A phenylalanine, set in a loop among glycines and alanines just past a short helix, is the most distinctive residue of this site on FhaB, an FHA domain-containing protein from Planctomycetota. The binder is an antibody Fv with a heavy and a light chain. Every structure described here is a computed model, and every outcome is predicted from such models, not measured.

Target sequence: MAEYGQLVPTGGGDSISLKKDKLLVGRRESCDIVLRFANVSSQHALLTLEAGYWFCKDLGSRNGTKVENLRISRKRLDPGTVIAFAKHAYTVDYDPEALGAFGAPPPDDDHMEEVLRRGLMDRAGLSRRDDKDPFANRNLADDD

Starting binder: VH: QITLKESGPTLVKPTQTLTLTCTVSGFSVSFRPVHWIRQPPGKALEWLGVIWFNDEKRYNAAFMSRLTITKDNSKNQVVLTMNNMDPVDTATYYCARTGRRYPSFAYWGQGTLVTVSS VL: DIQMTQSPSSLSASVGDRVTITCKASQDIGSWFAWYQQKPGKAPKLLIYDATPRLTGVPDRFSGSGYGTDFTFTISSLQPEDIATYFCQQVDWLPTTFGQGTKLEIK

The two are predicted to dock like this:
Amino acid sequence: MAEYGQLVPTGGGDSISLKKDKLLVGRRESCDIVLRFANVSSQHALLTLEAGYWFCKDLGSRNGTKVENLRISRKRLDPGTVIAFAKHAYTVDYDPEALGAFGAPPPDDDHMEEVLRRGLMDRAGLSRRDDKDPFANRNLADDD
Amino acid sequence: QITLKESGPTLVKPTQTLTLTCTVSGFSVSFRPVHWIRQPPGKALEWLGVIWFNDEKRYNAAFMSRLTITKDNSKNQVVLTMNNMDPVDTATYYCARTGRRYPSFAYWGQGTLVTVSS
Amino acid sequence: DIQMTQSPSSLSASVGDRVTITCKASQDIGSWFAWYQQKPGKAPKLLIYDATPRLTGVPDRFSGSGYGTDFTFTISSLQPEDIATYFCQQVDWLPTTFGQGTKLEIK
Repeated sequence: MAEYGQLVPTGGGDSISLKKDKLLVGRRESCDIVLRFANVSSQHALLTLEAGYWFCKDLGSRNGTKVENLRISRKRLDPGTVIAFAKHAYTVDYDPEALGAFGAPPPDDDHMEEVLRRGLMDRAGLSRRDDKDPFANRNLADDD
Repeated sequence: QITLKESGPTLVKPTQTLTLTCTVSGFSVSFRPVHWIRQPPGKALEWLGVIWFNDEKRYNAAFMSRLTITKDNSKNQVVLTMNNMDPVDTATYYCARTGRRYPSFAYWGQGTLVTVSS
Repeated sequence: DIQMTQSPSSLSASVGDRVTITCKASQDIGSWFAWYQQKPGKAPKLLIYDATPRLTGVPDRFSGSGYGTDFTFTISSLQPEDIATYFCQQVDWLPTTFGQGTKLEIK
């Protein structure tokens, strides 16, 4: 597994490794994740790792960012969630506990982002298996 | 097979520094966090702290001033250091790992009893 | 810190009895909660995670229920090998905290 996880294209093709805890997604070659499609904005979205969870913030993109087919402004990406930049969809694959999570996941609220980074990181937890899709939430009593 | 094993001294004198090593196999400390927990004889378990893949740490505030957790990725080891030991620190010390995608401790070392006495 | 208060602290029962142990959290922890078994001289053994699901290999006579602040652990028909101390854990916040335990004995 890549250091911080990966984006797995739903239509096949090579996965995109998440190599840093803050990643700019867009068409421009200076982005950390370069999506060379005309319908992707130059600076489309920002992926940020907070308290063991990935969050996506849409940066005012022309064609939007969707999580589970719902347009978002800022959203926590639970493992196994499908995110689309414009129409280009990826399954988000990572393990929150490995990346610093413990207990209940942090909320999606933008104004809590600074509080989560400074005050709540010690209390951040795993996404509950009850709250995840079956691919990401399957509890195998044996470890990987 | 996932295993954890604590090693180190079983007797220390008051004021001395305790150093315990957790050696793991079946997973890598480069990717998975390891926790330290202790249990005084006949008493409840007390969580001490955790270290993550990127060396980020969290400590129980009650021990934070004298507790250090480090790791050696090449040896697959996590090290607990606790300064200024006192007889009340007599306990069995465990290293432990949570299960996959739930924060409960599915994997424990056998534990090592550390006695602090004059 | 979240306090976990178990009841009773000790319990004596006969083989075949239904045994019930309770645990109360000092604040709402949802289902971020676990039950452990610990036999003398041994490390704790996780039985139940997320308040209700059993770990693979845990007999179905062991069950957990509860949500929020009040949690219950039940052994439906006590067996001789169930002699142990049982304790709860909240896993909502760090520091994760444990109940003081319930020592279970056979009459």

Residues are numbered sequentially along each chain, not by an antibody scheme. Each candidate is compared with the parent sequence, the best design up to that point.

What happens with light-chain G to Y at position 30? This glycine lies in CDR-L1, and its contacts are unknown because the starting binder cannot be placed reliably on the target. Predicted binding is weaker. The candidate has no reliable placement either, so no contact explains the result.

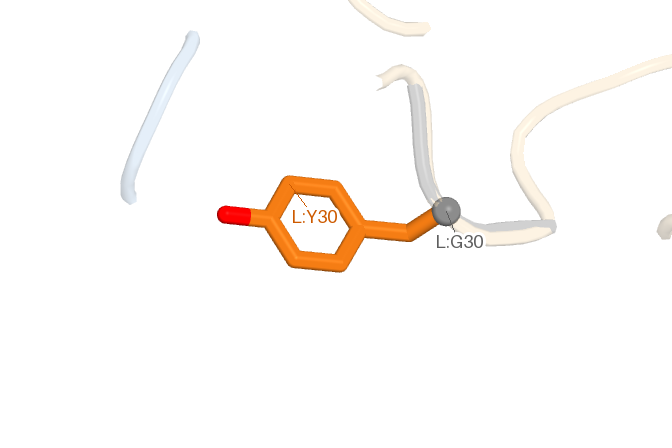
Light-chain G to Y at position 30, with the old binder overlaid on the new pose, the old side chain gray and the new one orange; target residues, blue in close-ups, are too distant to appear. These views use one predicted model apiece and draw its polar contacts as dashes; only those that persist from model to model count as bonds in the text.

How do heavy-chain R to Q at position 101, heavy-chain Y to D at position 102 and light-chain L to D at position 94 fare together? The first two sit in CDR-H3 and the third in CDR-L3, all without known partners. The set is expected to reduce affinity. It makes the loops more negative, but the pose remains uncertain and no single cause can be assigned.

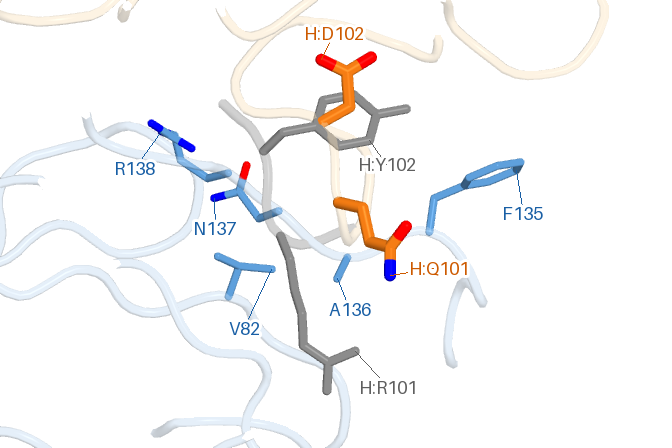
Heavy-chain R to Q at position 101 and Y to D at position 102 near target F135, N137 and R138, with the old binder overlaid on the new pose.

What about light-chain L to D at position 94 alone? The leucine's contacts are again unknown. This candidate is expected to be a weaker binder. It has no dependable pose, so a cost from replacing a hydrophobic side chain with a charged one is only a guess.

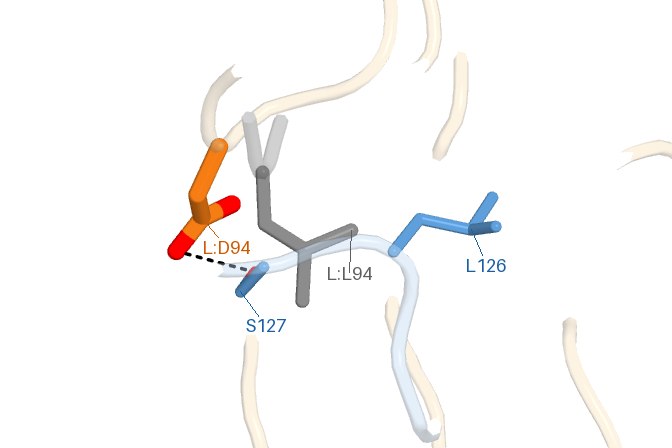
Light-chain L to D at position 94 near target L126 and S127, with the old binder overlaid on the new pose.

What does heavy-chain R to Y at position 58 do? This CDR-H2 arginine has no established partner. The modelled interaction gets weaker. The placement is still too uncertain to say why, and the starting binder remains the parent sequence.

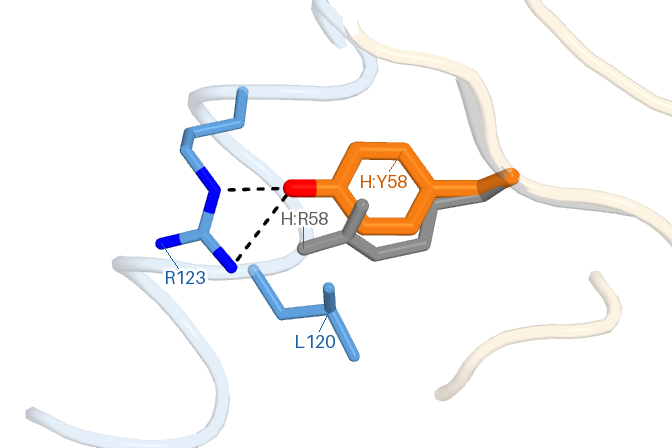
Heavy-chain R to Y at position 58 near target L120 and R123, with the old binder overlaid on the new pose.

What follows from heavy-chain P to K at position 103? The proline sits in CDR-H3, its contacts unknown. Predicted binding is stronger, and the substitution is carried forward. The binder now has a credible pose, in which the lysine grazes target E97, F102 and G103. Such light contact suggests that freeing the loop from proline's backbone constraint may matter as much as adding charge.

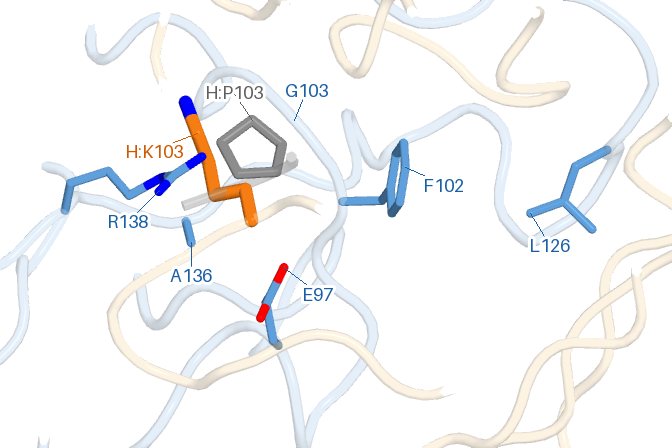
Heavy-chain P to K at position 103, with target residues including E97, F102 and G103.

How does heavy-chain K to S at position 57 fare? This CDR-H2 lysine makes no lasting contact with the target. Predicted binding is much weaker, and the binder can no longer be placed reliably. Direct contacts do not explain this, though the lysine may contribute through charge or loop shape.

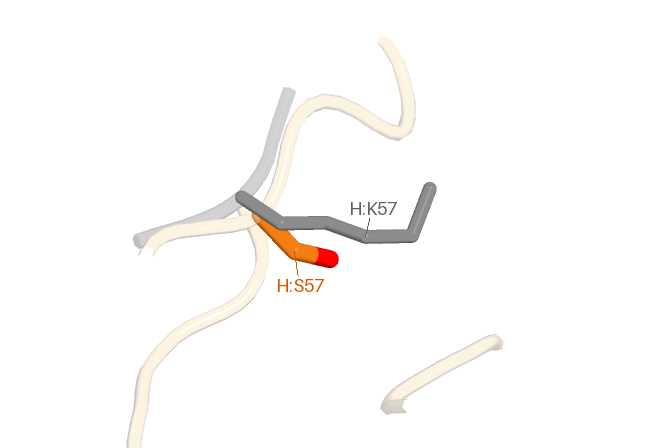
Heavy-chain K to S at position 57, overlaid on the earlier pose, with no target residue near enough to draw.

What happens with light-chain D to Y at position 92? The aspartate, in CDR-L3, only brushes target F102, G103 and A104. The substitution is expected to enhance affinity greatly and joins the parent sequence. The tyrosine rests against target A104 and R129, and its backbone hydrogen-bonds to that of A104. The pose shifts, and heavy-chain R101 leaves target L140. Since a backbone bond does not require tyrosine, the ring probably helps by supplying packing surface that settles the two loops together.

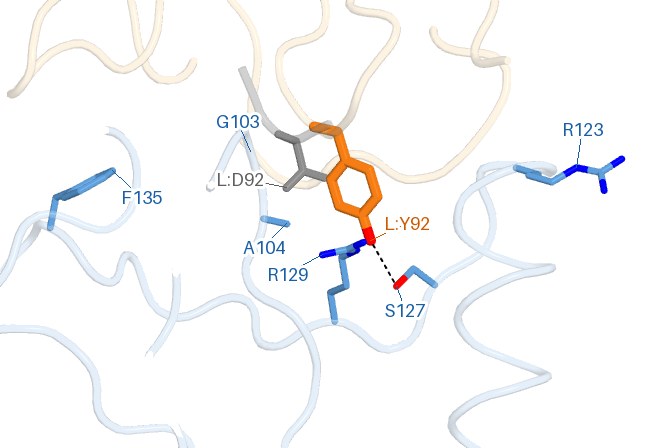
Light-chain D to Y at position 92, with target residues including G103, A104 and R129.

What comes of combining light-chain Q to S at position 27, V to L at position 91 and T to F at position 96? The CDR-L1 glutamine has no regular partner, while the valine and threonine in CDR-L3 both lie against target F102. The modelled interaction gets much weaker. The serine stays out of contact, the leucine grazes target G103 and A104, and the new phenylalanine only brushes target F102 and G103. In the shifted pose, target F102 trades heavy-chain H35 for heavy-chain W52 and light-chain W93, and heavy-chain R97 gains a salt bridge to target D144. Larger side chains may crowd the pocket around the target's ring, although no substitution is isolated here.

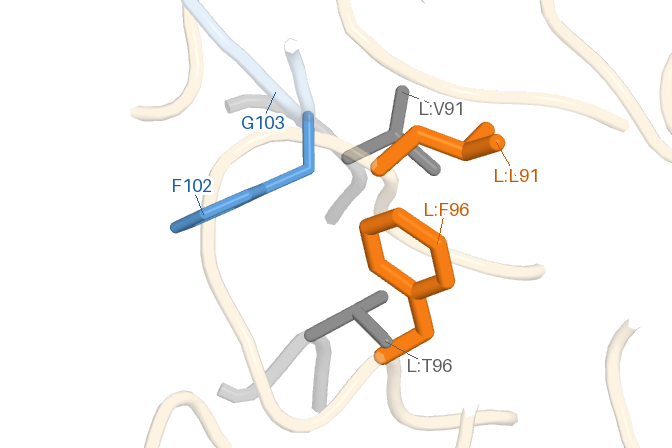
Light-chain V to L at position 91 and T to F at position 96, beside target F102 and G103.

What about heavy-chain S to T at position 30 and P to A at position 33, with light-chain V to M at position 91? In CDR-H1, the serine has no consistent contact and the proline rests on target E97; the valine meets target F102. The candidate is expected to be a weaker binder. The methionine keeps that contact, while the threonine skims target Y4 and the alanine target G100.

As the binder shifts, heavy-chain W52 moves its hydrogen bond from the backbone of target E97 to that of G100 and meets target A51, and heavy-chain F53 reaches target L49. Heavy-chain R32 loses its salt bridge to target D95, and heavy-chain T98 its hydrogen bond to target E97. A looser hold around the helix is a plausible cause, but it cannot be pinned on one substitution.

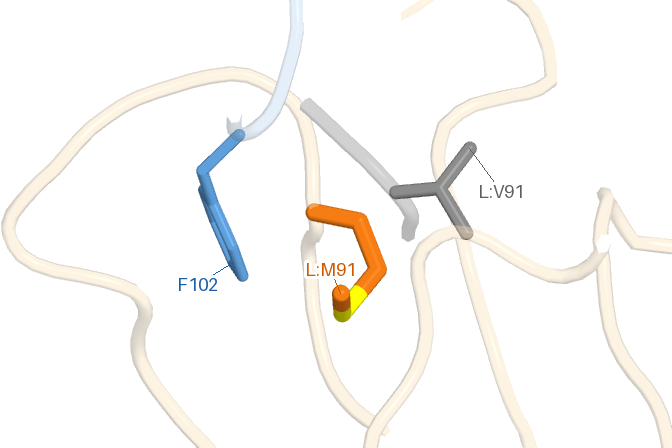
Light-chain V to M at position 91, beside target F102.

What does light-chain T to N at position 96 do? The threonine lies against target F102. The substitution is expected to reduce affinity sharply. Asparagine touches the same ring, so the contacts alone give no reason. Its polar amide may suit an aromatic face less well than threonine's compact, methyl-bearing branch.

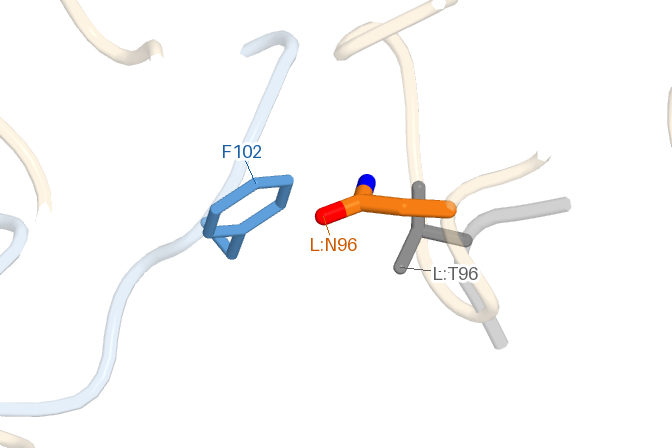
Light-chain T to N at position 96, beside target F102.

How does heavy-chain G to S at position 99 fare? This CDR-H3 glycine lightly touches target E97. Predicted binding is about the same, and the parent sequence is unchanged. The serine brushes target D142 instead, apparently exchanging one marginal contact for another.

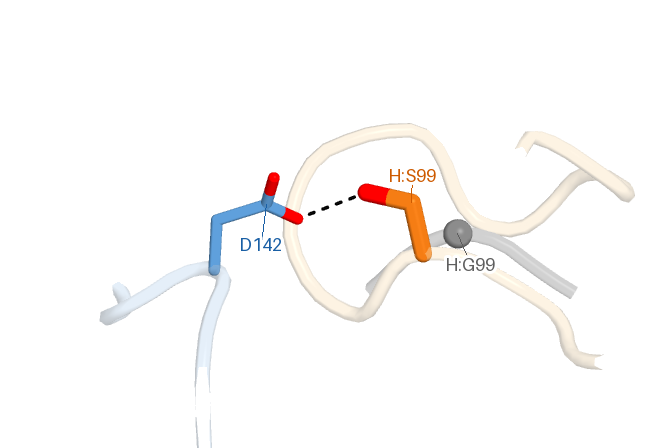
Heavy-chain G to S at position 99, near target D142.

What follows from heavy-chain W to F at position 52? This CDR-H2 tryptophan rests on target G100 and hydrogen-bonds to the backbone of target E97. The modelled interaction gets weaker. Phenylalanine keeps the packing but lacks the ring NH that donates the bond, which likely accounts for the difference.

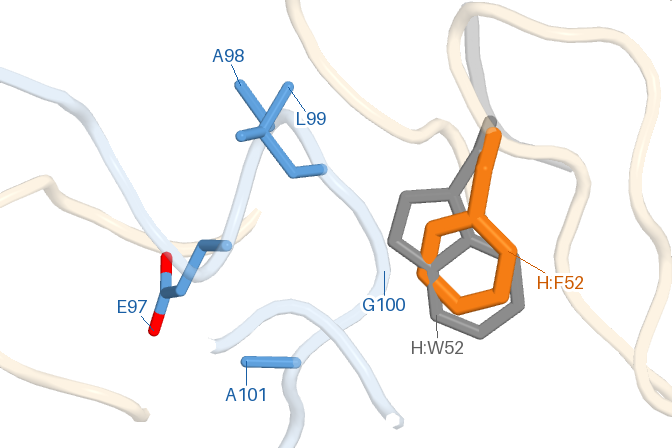
Heavy-chain W to F at position 52, alongside target E97 through A101.

What happens with heavy-chain R to P at position 97? The arginine, at the base of CDR-H3, forms a salt bridge with target D143. The candidate is expected to be a much weaker binder. Proline finds no lasting partner, and the shifted pose also separates heavy-chain R32 from target D95 and E97, and heavy-chain T98 from target E97. Both the lost charge and a distorted loop backbone may contribute.

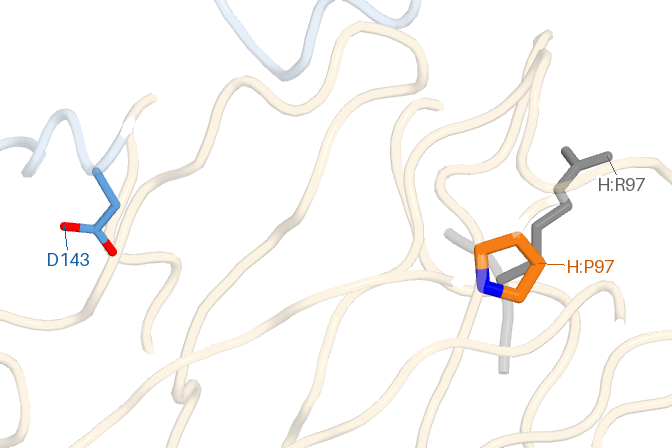
Heavy-chain R to P at position 97, near target D143.

What about heavy-chain P to I at position 33? The proline sits against target E97. Predicted binding is weaker. Isoleucine rests on target G100 instead, and the binder moves much as it does in the candidate with alanine here. Heavy-chain W52 switches to target A51 and the G100 backbone, and the links from heavy-chain R32 to target D95 and heavy-chain T98 to target E97 break, although heavy-chain N54 gains a hydrogen bond to target D21. The recurrence suggests that proline's rigid ring keeps this loop aligned with the helix.

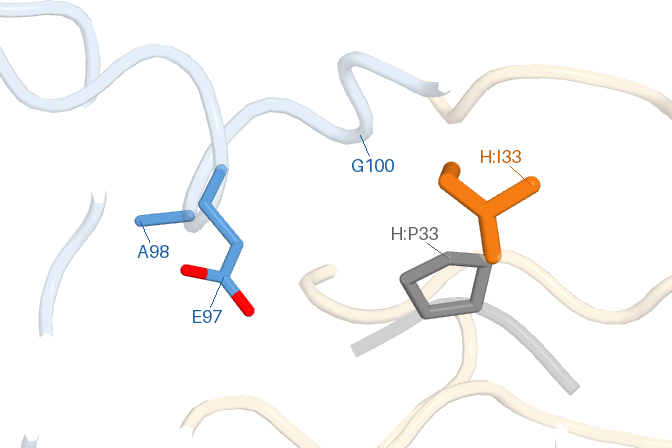
Heavy-chain P to I at position 33, with target E97, A98 and G100.

What comes of heavy-chain R to D at position 32 and G to S at position 99, with light-chain W to E at position 93? The CDR-H1 arginine forms salt bridges with target D95 and E97, the glycine grazes target E97, and the CDR-L3 tryptophan lies on target M121 and G125. The set is expected to enhance affinity, and all three enter the parent sequence. The pose shifts, leaving the aspartate near the like charge of target D95, the serine without a regular partner and the glutamate just touching target F102. These contacts do not explain the gain. The serine is neutral alone, which points to the other substitutions or to the combination.

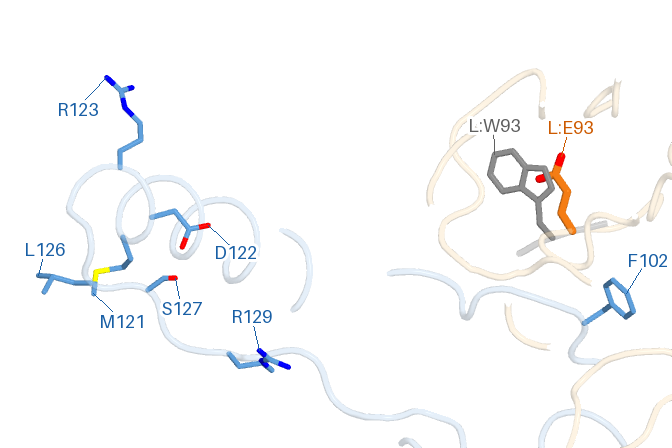
Light-chain W to E at position 93, with target residues including F102, M121, R123 and R129.

What does light-chain Y to R at position 49 do? This framework tyrosine has no persistent target contact. Predicted binding is much weaker. Arginine has none either, but the pose shifts, bringing heavy-chain Y102 against target D143 and heavy-chain K103 against target F102. The cause is probably indirect, perhaps lost support for CDR-H3.

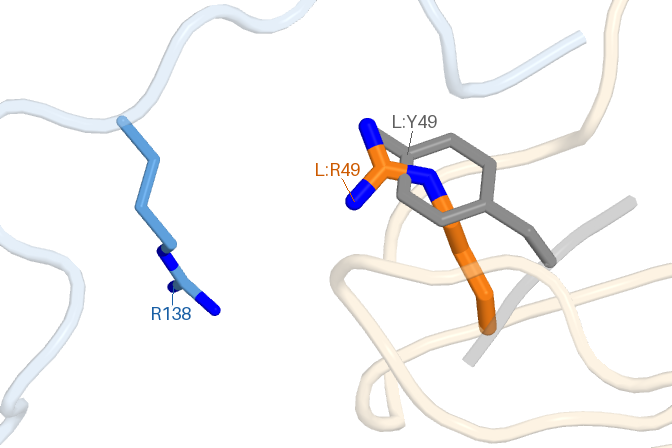
Light-chain Y to R at position 49, near target R138.

The best design overall carries heavy-chain D32, S99 and K103 with light-chain Y92 and E93, and is expected to be a much stronger binder than the start.

Its sequence: VH: QITLKESGPTLVKPTQTLTLTCTVSGFSVSFDPVHWIRQPPGKALEWLGVIWFNDEKRYNAAFMSRLTITKDNSKNQVVLTMNNMDPVDTATYYCARTSRRYKSFAYWGQGTLVTVSS VL: DIQMTQSPSSLSASVGDRVTITCKASQDIGSWFAWYQQKPGKAPKLLIYDATPRLTGVPDRFSGSGYGTDFTFTISSLQPEDIATYFCQQVYELPTTFGQGTKLEIK

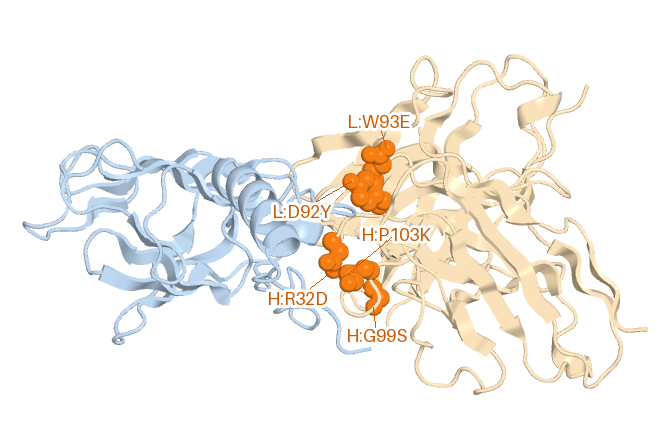
The final complex, with the target pale blue, the binder pale orange and side chains that differ from the start as orange spheres.

What, then, does this target want from a binder? The predictions favor a close-fitting pocket for target F102, lined by heavy-chain H35 and F105 and light-chain V91, L94 and T96, with compact, branched side chains at light-chain positions 91 and 96. Beside it, they favor aromatic packing, with light-chain Y92 on target A104 and light-chain W32 over target G103 and A104.

At the helix, the models favor a rigid proline at heavy-chain position 33 and an aromatic hydrogen-bond donor at heavy-chain position 52, both engaging target E97 along with heavy-chain T98. Heavy-chain F53 covers target Y4 and L99, heavy-chain R100 pairs with target D95, and heavy-chain K103 lies against target F135. Salt bridges from heavy-chain position 32 appear dispensable, at least in the combination tried.

The predictions argue against crowding the phenylalanine pocket or making it more polar, and against proline at heavy-chain positions 97 and 103. They also favor keeping heavy-chain K57 and light-chain Y49, which appear to matter even without lasting contact with the target.